Biochemist: A cysteine sits on a strand in the middle of this site. What are the two partners?

Structural biologist: A glyoxalase-like domain-containing protein from Streptomyces and an antibody Fv, numbered sequentially along each chain. All structures and outcomes here come from computation, not from measured affinities.

Biochemist: Then the target sequence is: MDISDDGPELAPEWRDAGHNVCGILRGHGVSAVAELFVRAGWRSDSSSWEGYEVQTRWCRVELDPLDRAETLLNGVVDPGRLDVLASLLSRFGVGFVLELYDESGGLLREVTG

The starting antibody is: VH: EVQLVESGGGLVQPGGSLRLSCAASGFTFSKYDMSWVRQAPGKGLEWVSVIDNGGGTNYADSVKGRFTISRHNSKNTLYLQMNSLRAEDTAVYYCARAYNSSDVWGQGTTVTVSS VL: DIVMTQSPSFLSASVGDRVTITCRASQGAPTFFVAWYQQKPGKAPKLLIYAGSYLASGVPSRFSGSGSGTEFTLTISSLQPEDFATYYCQQGYNKSPFTFGQGTKLEIK

Modelled complex:
């Protein structure tokens, strides 16, 4: 099932930024996670019939299935708002591990919920 | 059944060219990144190139400017054009379905570059 | 490029042993882009572990992956005769140049 919705797009200052955030989301499949982001007011586009791209003004991530109850998250986030993303995932009731990293792959922060 | 089948390997002289093909089946080819990985006789795995589902490409430094990865999504086929071949390009070349990891591999096609 | 260095390069062990193979990255590698492969002679590599610690479909639960930052490990909790193979780690950060470790050849006594 496609989960698609209008919503805010990533702000211009982040559109050319390389990916700096990745994570694993547990307890829900990829379409259920995309729906939770849409309910939170994020834009969603199908990136394939197996995955989604969700975004708001400070974060744009691809959501890809790993198995039935796990989702890979990968994309760009305003580094100053990583805790906002983590709080949102906590409110979704999703288990998670997020890694924030620099352009060389150096780990800057790890947040678990 | 997900399958990848390589072809086009063979014996070629230094400076020559070969084009490898990889036929994909059993999945929606256009939705996946695809890669080439090679293994010289008795050696480890060496990544060669990747092409994403939108056509973006990247290459190992050892092959930049000589090799070109491409795909034809309606034919479910991945290609590797290899030019200016050198003896050190001798290897088994594997086609792999890739994004975060290479979960499906072909059985490989052998390229031998020798005078 | 991130250089992945495996240790040991060669390992001989008995059935039932716990085996650990270590891969060190030249700089930090995002955990969820680290994978492990098994390759038997004359065969293509087979994915064992993806996204750092996730078991690929059909892989026995005696295999596990762990680690973060610059050090990652593959563990076989109770070695079986069919585990004779060469093992490779890989990092594949964000479609940047992927790099493999040099491999660890595991022989069963």
């Amino acid at each position: 099932m496609d989960i698609s919705d209008d919503g805010p797009e990533l702000a211009p200052e982040w559109r050319d930024a390389g990916h700096n955030v990745c994570g694993i989301l547990r307890g829900h499949g990829v379409s259920a996670v995309a729906e939770l982001f849409v309910r939170a007011g994020w834009r969603s586009d199908s990136s394939s019939w197996e995955g989604y791209e969700v975004q708001t003004r400070w974060c744009r991530v691809e959501l890809d299935p790993l198995d039935r109850a796990e989702t890979l998250l990968n994309g760009v986030v305003d580094p100053g708002r990583l805790d906002v993303l983590a709080s949102l995932l906590s409110r979704f009731g999703v288990g998670f591990v997020l890694e924030l990293y620099d352009e060389s792959g150096g780990l800057l922060r790890e947040v678990t919920g | 059944e997900v399958q990848l089948v390589e072809s086009g390997g063979g014996l070629v002289q230094p400076g020559g060219s070969l084009r490898l093909s990889c036929a994909a089946s059993g999945f929606t080819f256009s939705k996946y990144d695809m890669s080439w990985v090679r293994q010289a006789p008795g050696k480890g795995l060496e990544w060669v190139s990747v092409i994403d589902n939108g056509g973006g490409t990247n290459y190992a430094d050892s092959v930049k400017g000589r090799f070109t990865i491409s795909r034809h999504n309606s034919k479910n086929t991945l290609y590797l054009q290899m030019n200016s071949l050198r003896a050190e390009d001798t290897a088994v070349y594997y086609c792999a379905r890739a994004y975060n990891s290479s979960d499906v591999w072909g059985q490989g096609t052998t390229v031998t570059v020798s005078s | 490029d991130i250089v992945m260095t495996q240790s040991p390069s060669f390992l001989s062990a008995s059935v039932g042993d716990r085996v650990t193979i270590t891969c060190r990255a030249s700089q930090g590698a995002p955990t969820f882009f680290v994978a492990w492969y098994q390759q038997k002679p004359g065969k293509a590599p087979k994915l064992l572990i993806y996204a750092g610690s996730y078991l690929a479909s059909g892989v026995p639960s005696r295999f596990s992956g762990s680690g973060s930052g610059t050090e990652f490990t593959l563990t076989i909790s109770s070695l079986q005769p069919e585990d004779f193979a060469t093992y490779y780690c890989q990092q594949g950060y964000n479609k940047s140049p992927f790099t493999f470790g040099q491999g660890t050849k595991l022989e069963i006594k």

Is light-chain F32I a stronger binder, a weaker one, or no change?

Structural biologist: Predicted stronger, so it becomes the parent. Light-chain Phe32 lies against target Cys22, Gly23, Ile24, Val97 and Glu99. Isoleucine loses Val97 but adds a backbone hydrogen bond to Glu99, while light-chain Gly28 gains one to target Leu107. The smaller hydrophobe may let CDR-L1 settle closer.

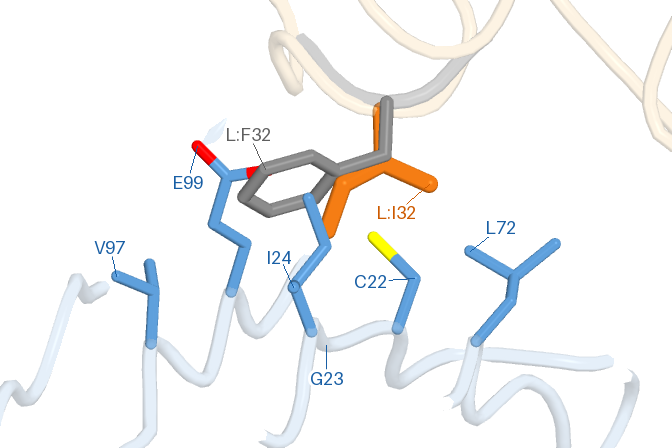
Light-chain F32I near target Cys22, Ile24 and Glu99, with the old side chain gray, the new orange and target residues blue. Each close-up shows one of several predicted models, with close polar atoms joined by dashes; a bond that most other predictions lack is treated as absent in the text.

Biochemist: Good or bad for binding: heavy-chain Y99F with light-chain T31Y, F33W and Y93W?

Structural biologist: Very bad, by prediction, with no reliable placement on the target. Heavy-chain Tyr99 loses the hydroxyl that can bond to target Asp64, and the light chain gains bulk near target Glu99, Cys22 and Asn74. Either could hurt.

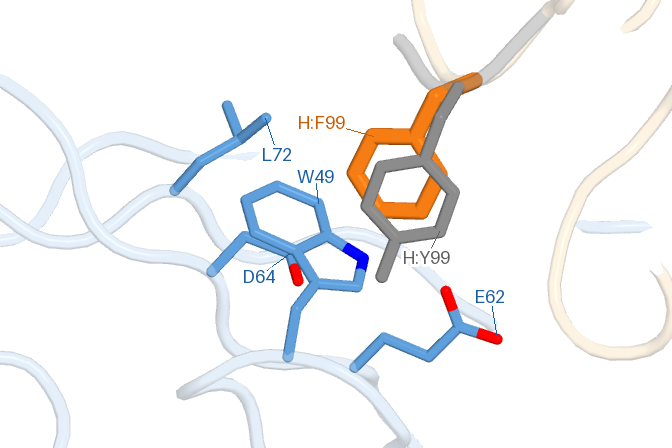
Heavy-chain Y99F overlaid on the parent's pose, near target Asp64.

Biochemist: Would ordering light-chain F33L give me a better binder?

Structural biologist: No, a much worse one is predicted, without a dependable pose. Light-chain Phe33 touches target Cys22 and Tyr101, and in this parent leucine apparently cannot substitute for the ring.

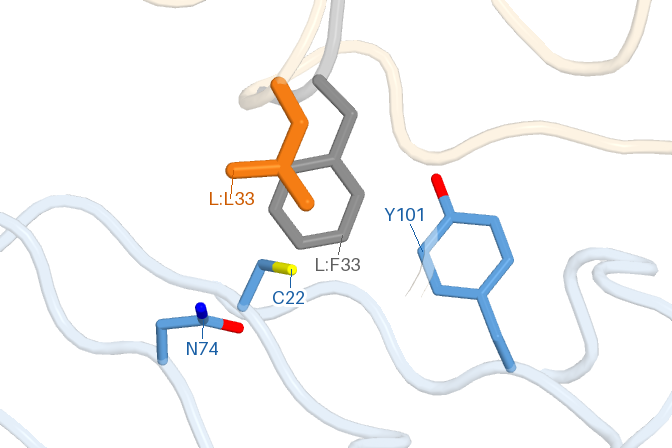
Light-chain F33L beside target Cys22 and Tyr101.

Biochemist: Would you call light-chain I32D stronger or weaker?

Structural biologist: Far weaker in the prediction, which finds no convincing complex. Aspartate would put a negative charge against target Cys22 and Ile24, next to acidic Glu99, probably costing both burial and repulsion.

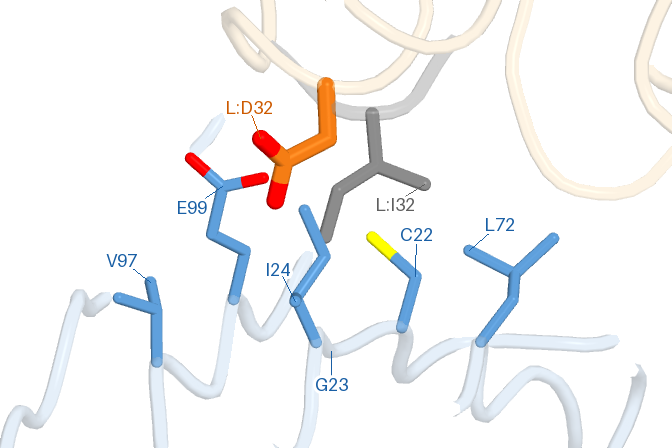
Light-chain I32D overlaid on the parent's pose, near target Ile24 and Glu99.

Biochemist: Do heavy-chain G26P and S102P with light-chain I32F and F33L reduce affinity?

Structural biologist: No, predicted affinity rises, and this becomes the parent. Light-chain Phe32 regains target Val97, while light-chain Leu33 keeps Cys22 but loses Tyr101. Neither proline makes steady contact. F33L fails beside isoleucine, so perhaps this pair needs a ring, though the prolines could also matter by stiffening their loops.

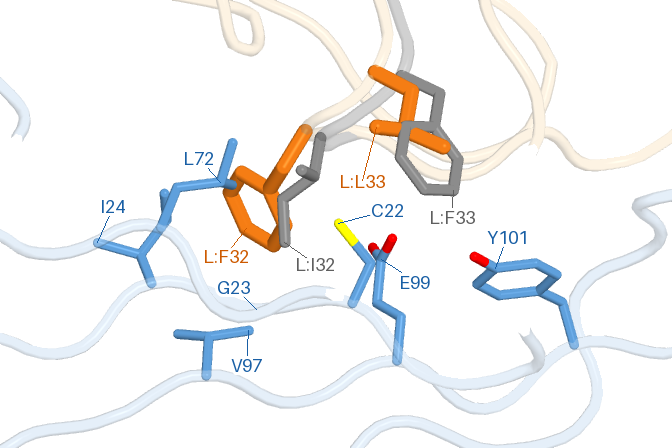
Light-chain I32F and F33L near target Cys22, Val97 and Tyr101.

Biochemist: How would you classify light-chain A29F with Y54G?

Structural biologist: As a much weaker binder, by prediction, with no trustworthy pose. Light-chain Tyr54 in CDR-L2 covers target Ile24 and Leu66 and hydrogen-bonds to Glu70, which a glycine cannot replicate. Phenylalanine may also crowd CDR-L1 where alanine only grazes target Gly105.

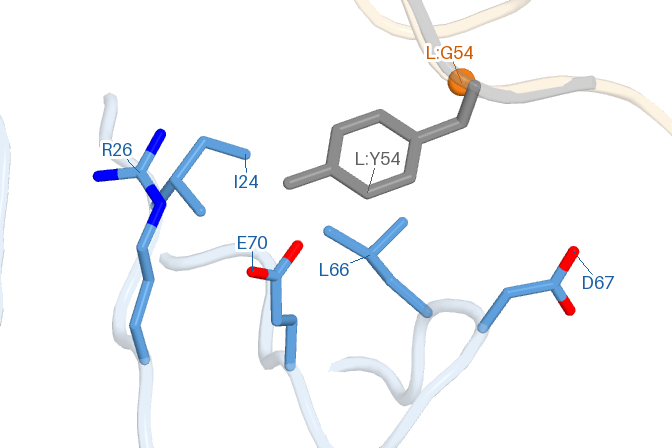
Light-chain Y54G overlaid on the parent's pose, near target Ile24, Leu66 and Glu70.

Biochemist: Is light-chain P30S with L33F good or bad?

Structural biologist: Predicted to be very bad. Serine still meets target Tyr101, and phenylalanine keeps Cys22 and adds Asn74, so the contacts don't explain it. Lost proline rigidity or crowding between adjacent rings is possible.

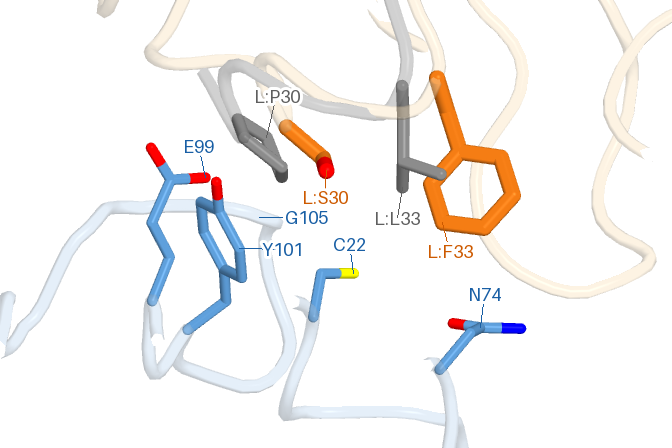
Light-chain P30S and L33F near target Cys22, Asn74 and Tyr101.

Biochemist: Would heavy-chain A98L with light-chain Y93A get me a better binder?

Structural biologist: Yes, a better one is predicted, and it is the new parent. Alanine gives up light-chain Tyr93's hydrogen bond to the target His19 backbone and its contacts with Tyr101 and Gly105. Heavy-chain Leu98 makes no steady contact, but light-chain Pro30 now reaches target Glu99. The loops may sit better, though neither replacement can take sole credit.

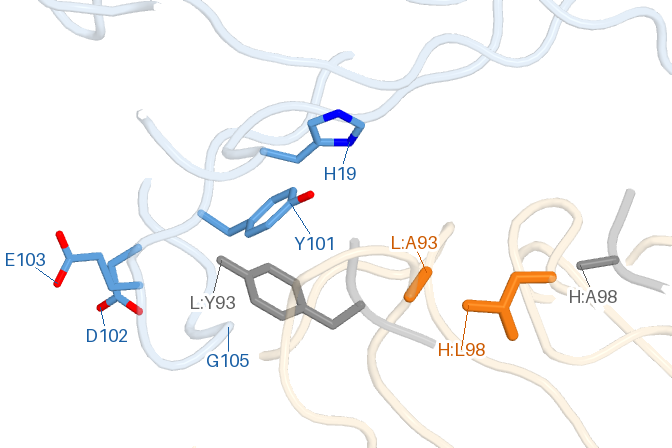
Light-chain Y93A and heavy-chain A98L, with target His19, Tyr101 and Gly105.

Biochemist: Stronger or weaker with heavy-chain K31W and light-chain Y54L?

Structural biologist: Predicted weaker, so the parent stays. Tryptophan keeps target Ser48 and adds Trp49, but leucine retains only target Leu66, losing Ile24 and the Glu70 hydrogen bond. That loss plausibly outweighs the gain.

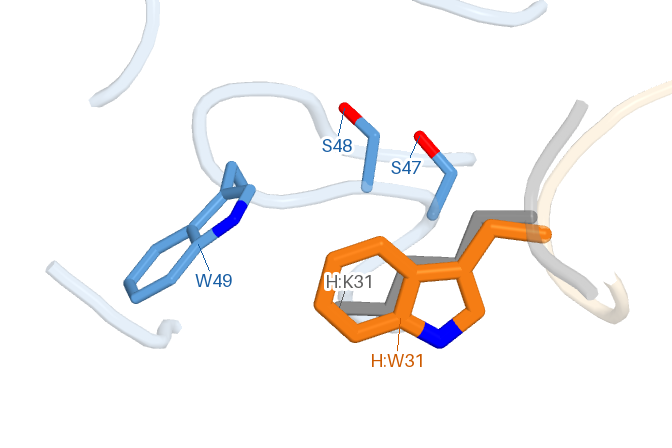
Heavy-chain K31W beside target Ser48 and Trp49.

Biochemist: Does affinity fall with heavy-chain K31R and N100D plus light-chain L33F and Y50S?

Structural biologist: Yes, predicted affinity falls sharply. Arginine adds a hydrogen bond to the target Ser48 backbone, but serine abandons target Leu66, and phenylalanine trades target Tyr101 for Asn74. Aspartate stays against target Leu72, bringing negative charge to an already acidic surface. The blame can't be apportioned.

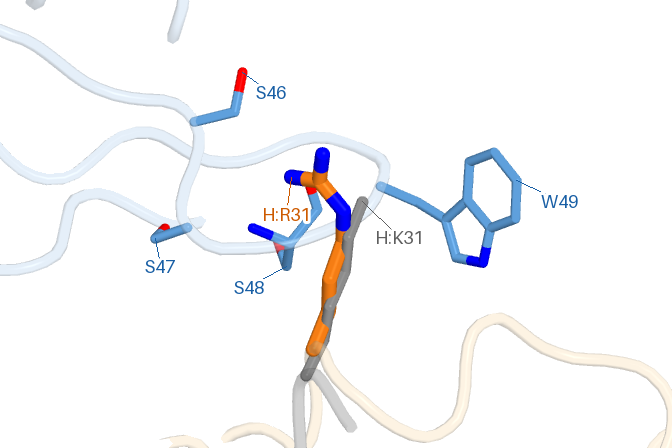
Heavy-chain K31R near target Ser48 and Trp49.

Biochemist: Stronger, weaker or no change for heavy-chain Y99H with light-chain P30A?

Structural biologist: No predicted change, and the parent is kept. Histidine stays against target Asp64 and hydrogen-bonds to it. Alanine preserves contact with target Glu99 and Tyr101 and adds a backbone bond to Gly105. Proline therefore seems dispensable in this setting.

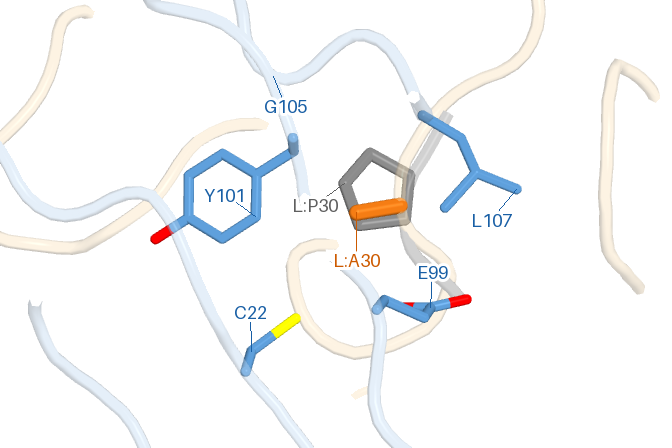
Light-chain P30A near target Glu99, Tyr101 and Gly105.

Biochemist: Is light-chain F32D good or bad for binding?

Structural biologist: Very bad in the prediction, leaving no credible pose. The ring covering target Cys22, Gly23, Ile24 and Val97 gives way to a carboxylate beside Glu99. Aspartate fails here in both parents, suggesting a need for a hydrophobe.

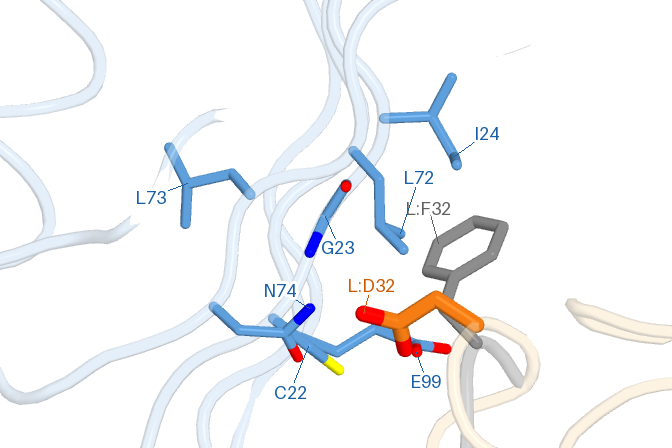
Light-chain F32D overlaid on the parent's pose, near target Cys22, Ile24 and Glu99.

Biochemist: Would I get a better binder from heavy-chain N100I with light-chain Y54W?

Structural biologist: No, a far worse one is expected. Isoleucine adds target Asp64 to its Leu72 contact, and tryptophan adds target Asp67 while still bonding to Glu70. However, light-chain Gly28 and Phe32 lose their backbone bonds to target Leu107 and Glu99. The added bulk may lever CDR-L1 away.

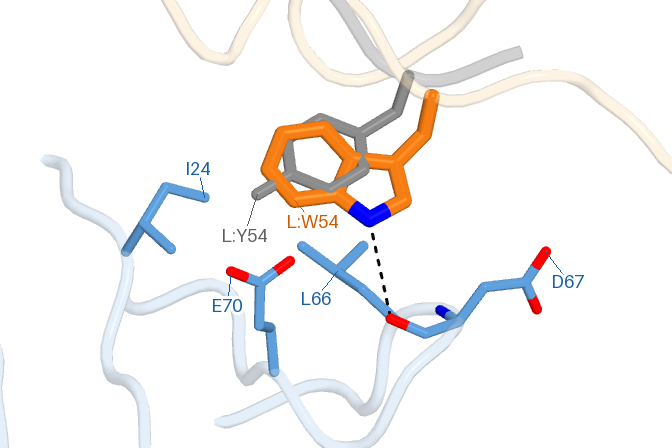
Light-chain Y54W beside target Leu66, Asp67 and Glu70.

Biochemist: Would you call light-chain G28N with T31S stronger or weaker?

Structural biologist: Neither; predicted binding is comparable, so the parent stands. Asparagine keeps the backbone bond to target Leu107, and serine, offering a hydroxyl as threonine does, keeps the backbone and side-chain bonds to target Glu99.

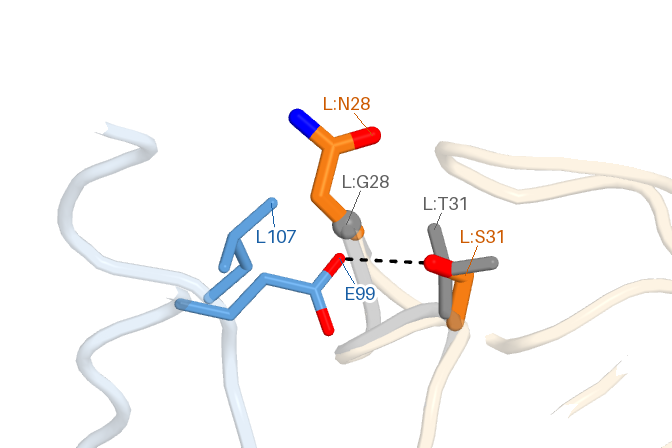
Light-chain G28N and T31S beside target Leu107 and Glu99.

Biochemist: Does heavy-chain K31R alone reduce affinity?

Structural biologist: No, predicted affinity holds steady, and it isn't adopted. Lysine rests on target Ser48, whereas arginine merely brushes Ser46 through Trp49. The earlier mutant containing K31R thus probably suffers from its other replacements.

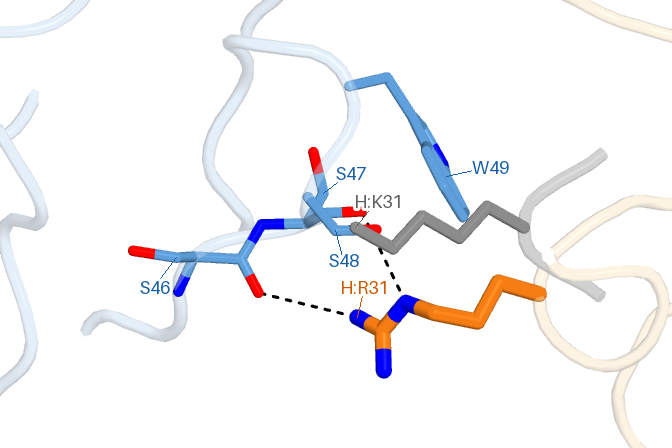
Heavy-chain K31R along target Ser46 to Trp49.

Biochemist: Where does light-chain G28L with L33I, Y54K and S96T fall?

Structural biologist: Among the much weaker binders, by prediction, with no reliable placement. Lysine removes the ring over target Ile24 and Leu66, isoleucine changes the shape facing target Cys22, and leucine might disturb the backbone pairing with target Leu107. Light-chain Ser96 has no steady contact to lose. No single cause stands out.

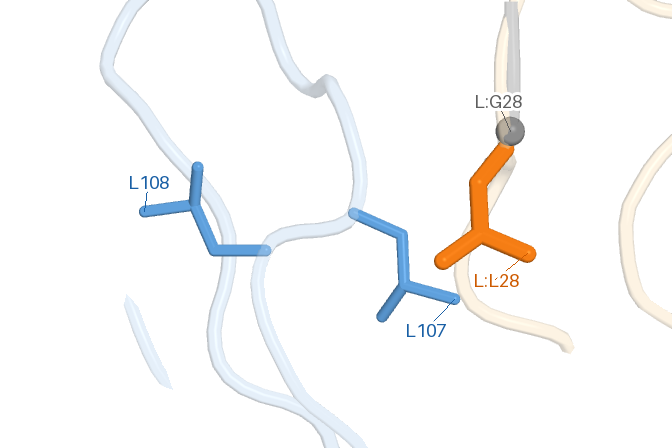
Light-chain G28L overlaid on the parent's pose, near target Leu107 and Leu108.

Biochemist: Good or bad: heavy-chain Y99R and N100R with light-chain L33V and Y54L?

Structural biologist: Very bad, as predicted binding goes, and no pose is convincing. Arginines might seem suited to target Asp64, but could crowd CDR-H3 near Leu72. Valine shortens the reach toward target Cys22 and Tyr101, and leucine cannot hydrogen-bond to target Glu70. Any of these may contribute.

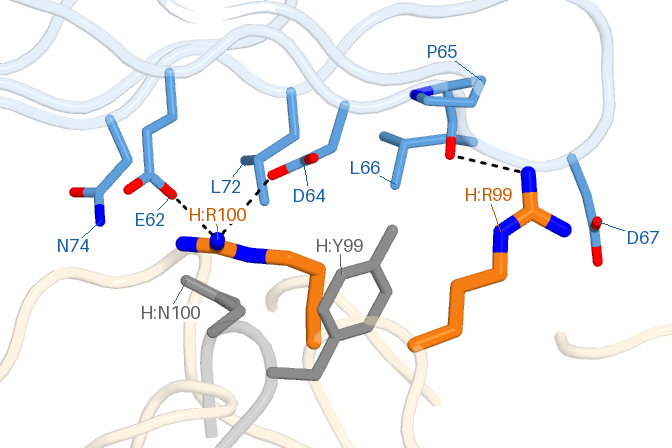
Heavy-chain Y99R and N100R near target Asp64 and Leu72.

Biochemist: Which design comes out best overall?

Structural biologist: The parent carrying heavy-chain G26P, A98L and S102P with light-chain F33L and Y93A. It has a confident modelled interface and is predicted to bind far better than the start.

Its sequence is: VH: EVQLVESGGGLVQPGGSLRLSCAASPFTFSKYDMSWVRQAPGKGLEWVSVIDNGGGTNYADSVKGRFTISRHNSKNTLYLQMNSLRAEDTAVYYCARLYNSPDVWGQGTTVTVSS VL: DIVMTQSPSFLSASVGDRVTITCRASQGAPTFLVAWYQQKPGKAPKLLIYAGSYLASGVPSRFSGSGSGTEFTLTISSLQPEDFATYYCQQGANKSPFTFGQGTKLEIK

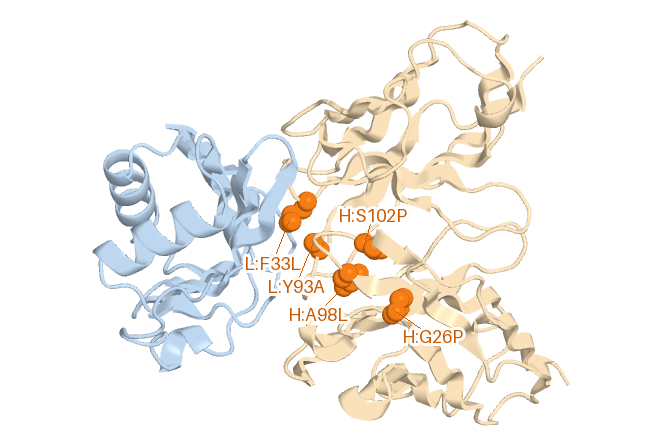
The final complex, with the target pale blue, the binder pale orange and side chains that differ from the start as orange spheres.

Biochemist: So what does this target want from a binder?

Structural biologist: The predictions favor an interface centered on CDR-L1. Light-chain 32 needs a hydrophobe over target Cys22, Gly23 and Ile24, and the best design pairs phenylalanine there with leucine at 33. They favor threonine or serine at light-chain 31 for target Glu99, proline or alanine at 30 against Tyr101, and backbone pairing between 28 and target Leu107.

Light-chain Tyr50 and Tyr54 cover target Leu66, with Tyr54 also bonding to Glu70. Heavy-chain 99 accepts tyrosine or histidine against target Asp64, and heavy-chain Asn100 rests on Leu72. The predictions argue against aspartate at light-chain 32, and every mutant replacing light-chain Tyr54 or heavy-chain Asn100 fares worse, though always alongside other replacements. Avoid adding bulk merely to gain contacts, especially if it unseats CDR-L1.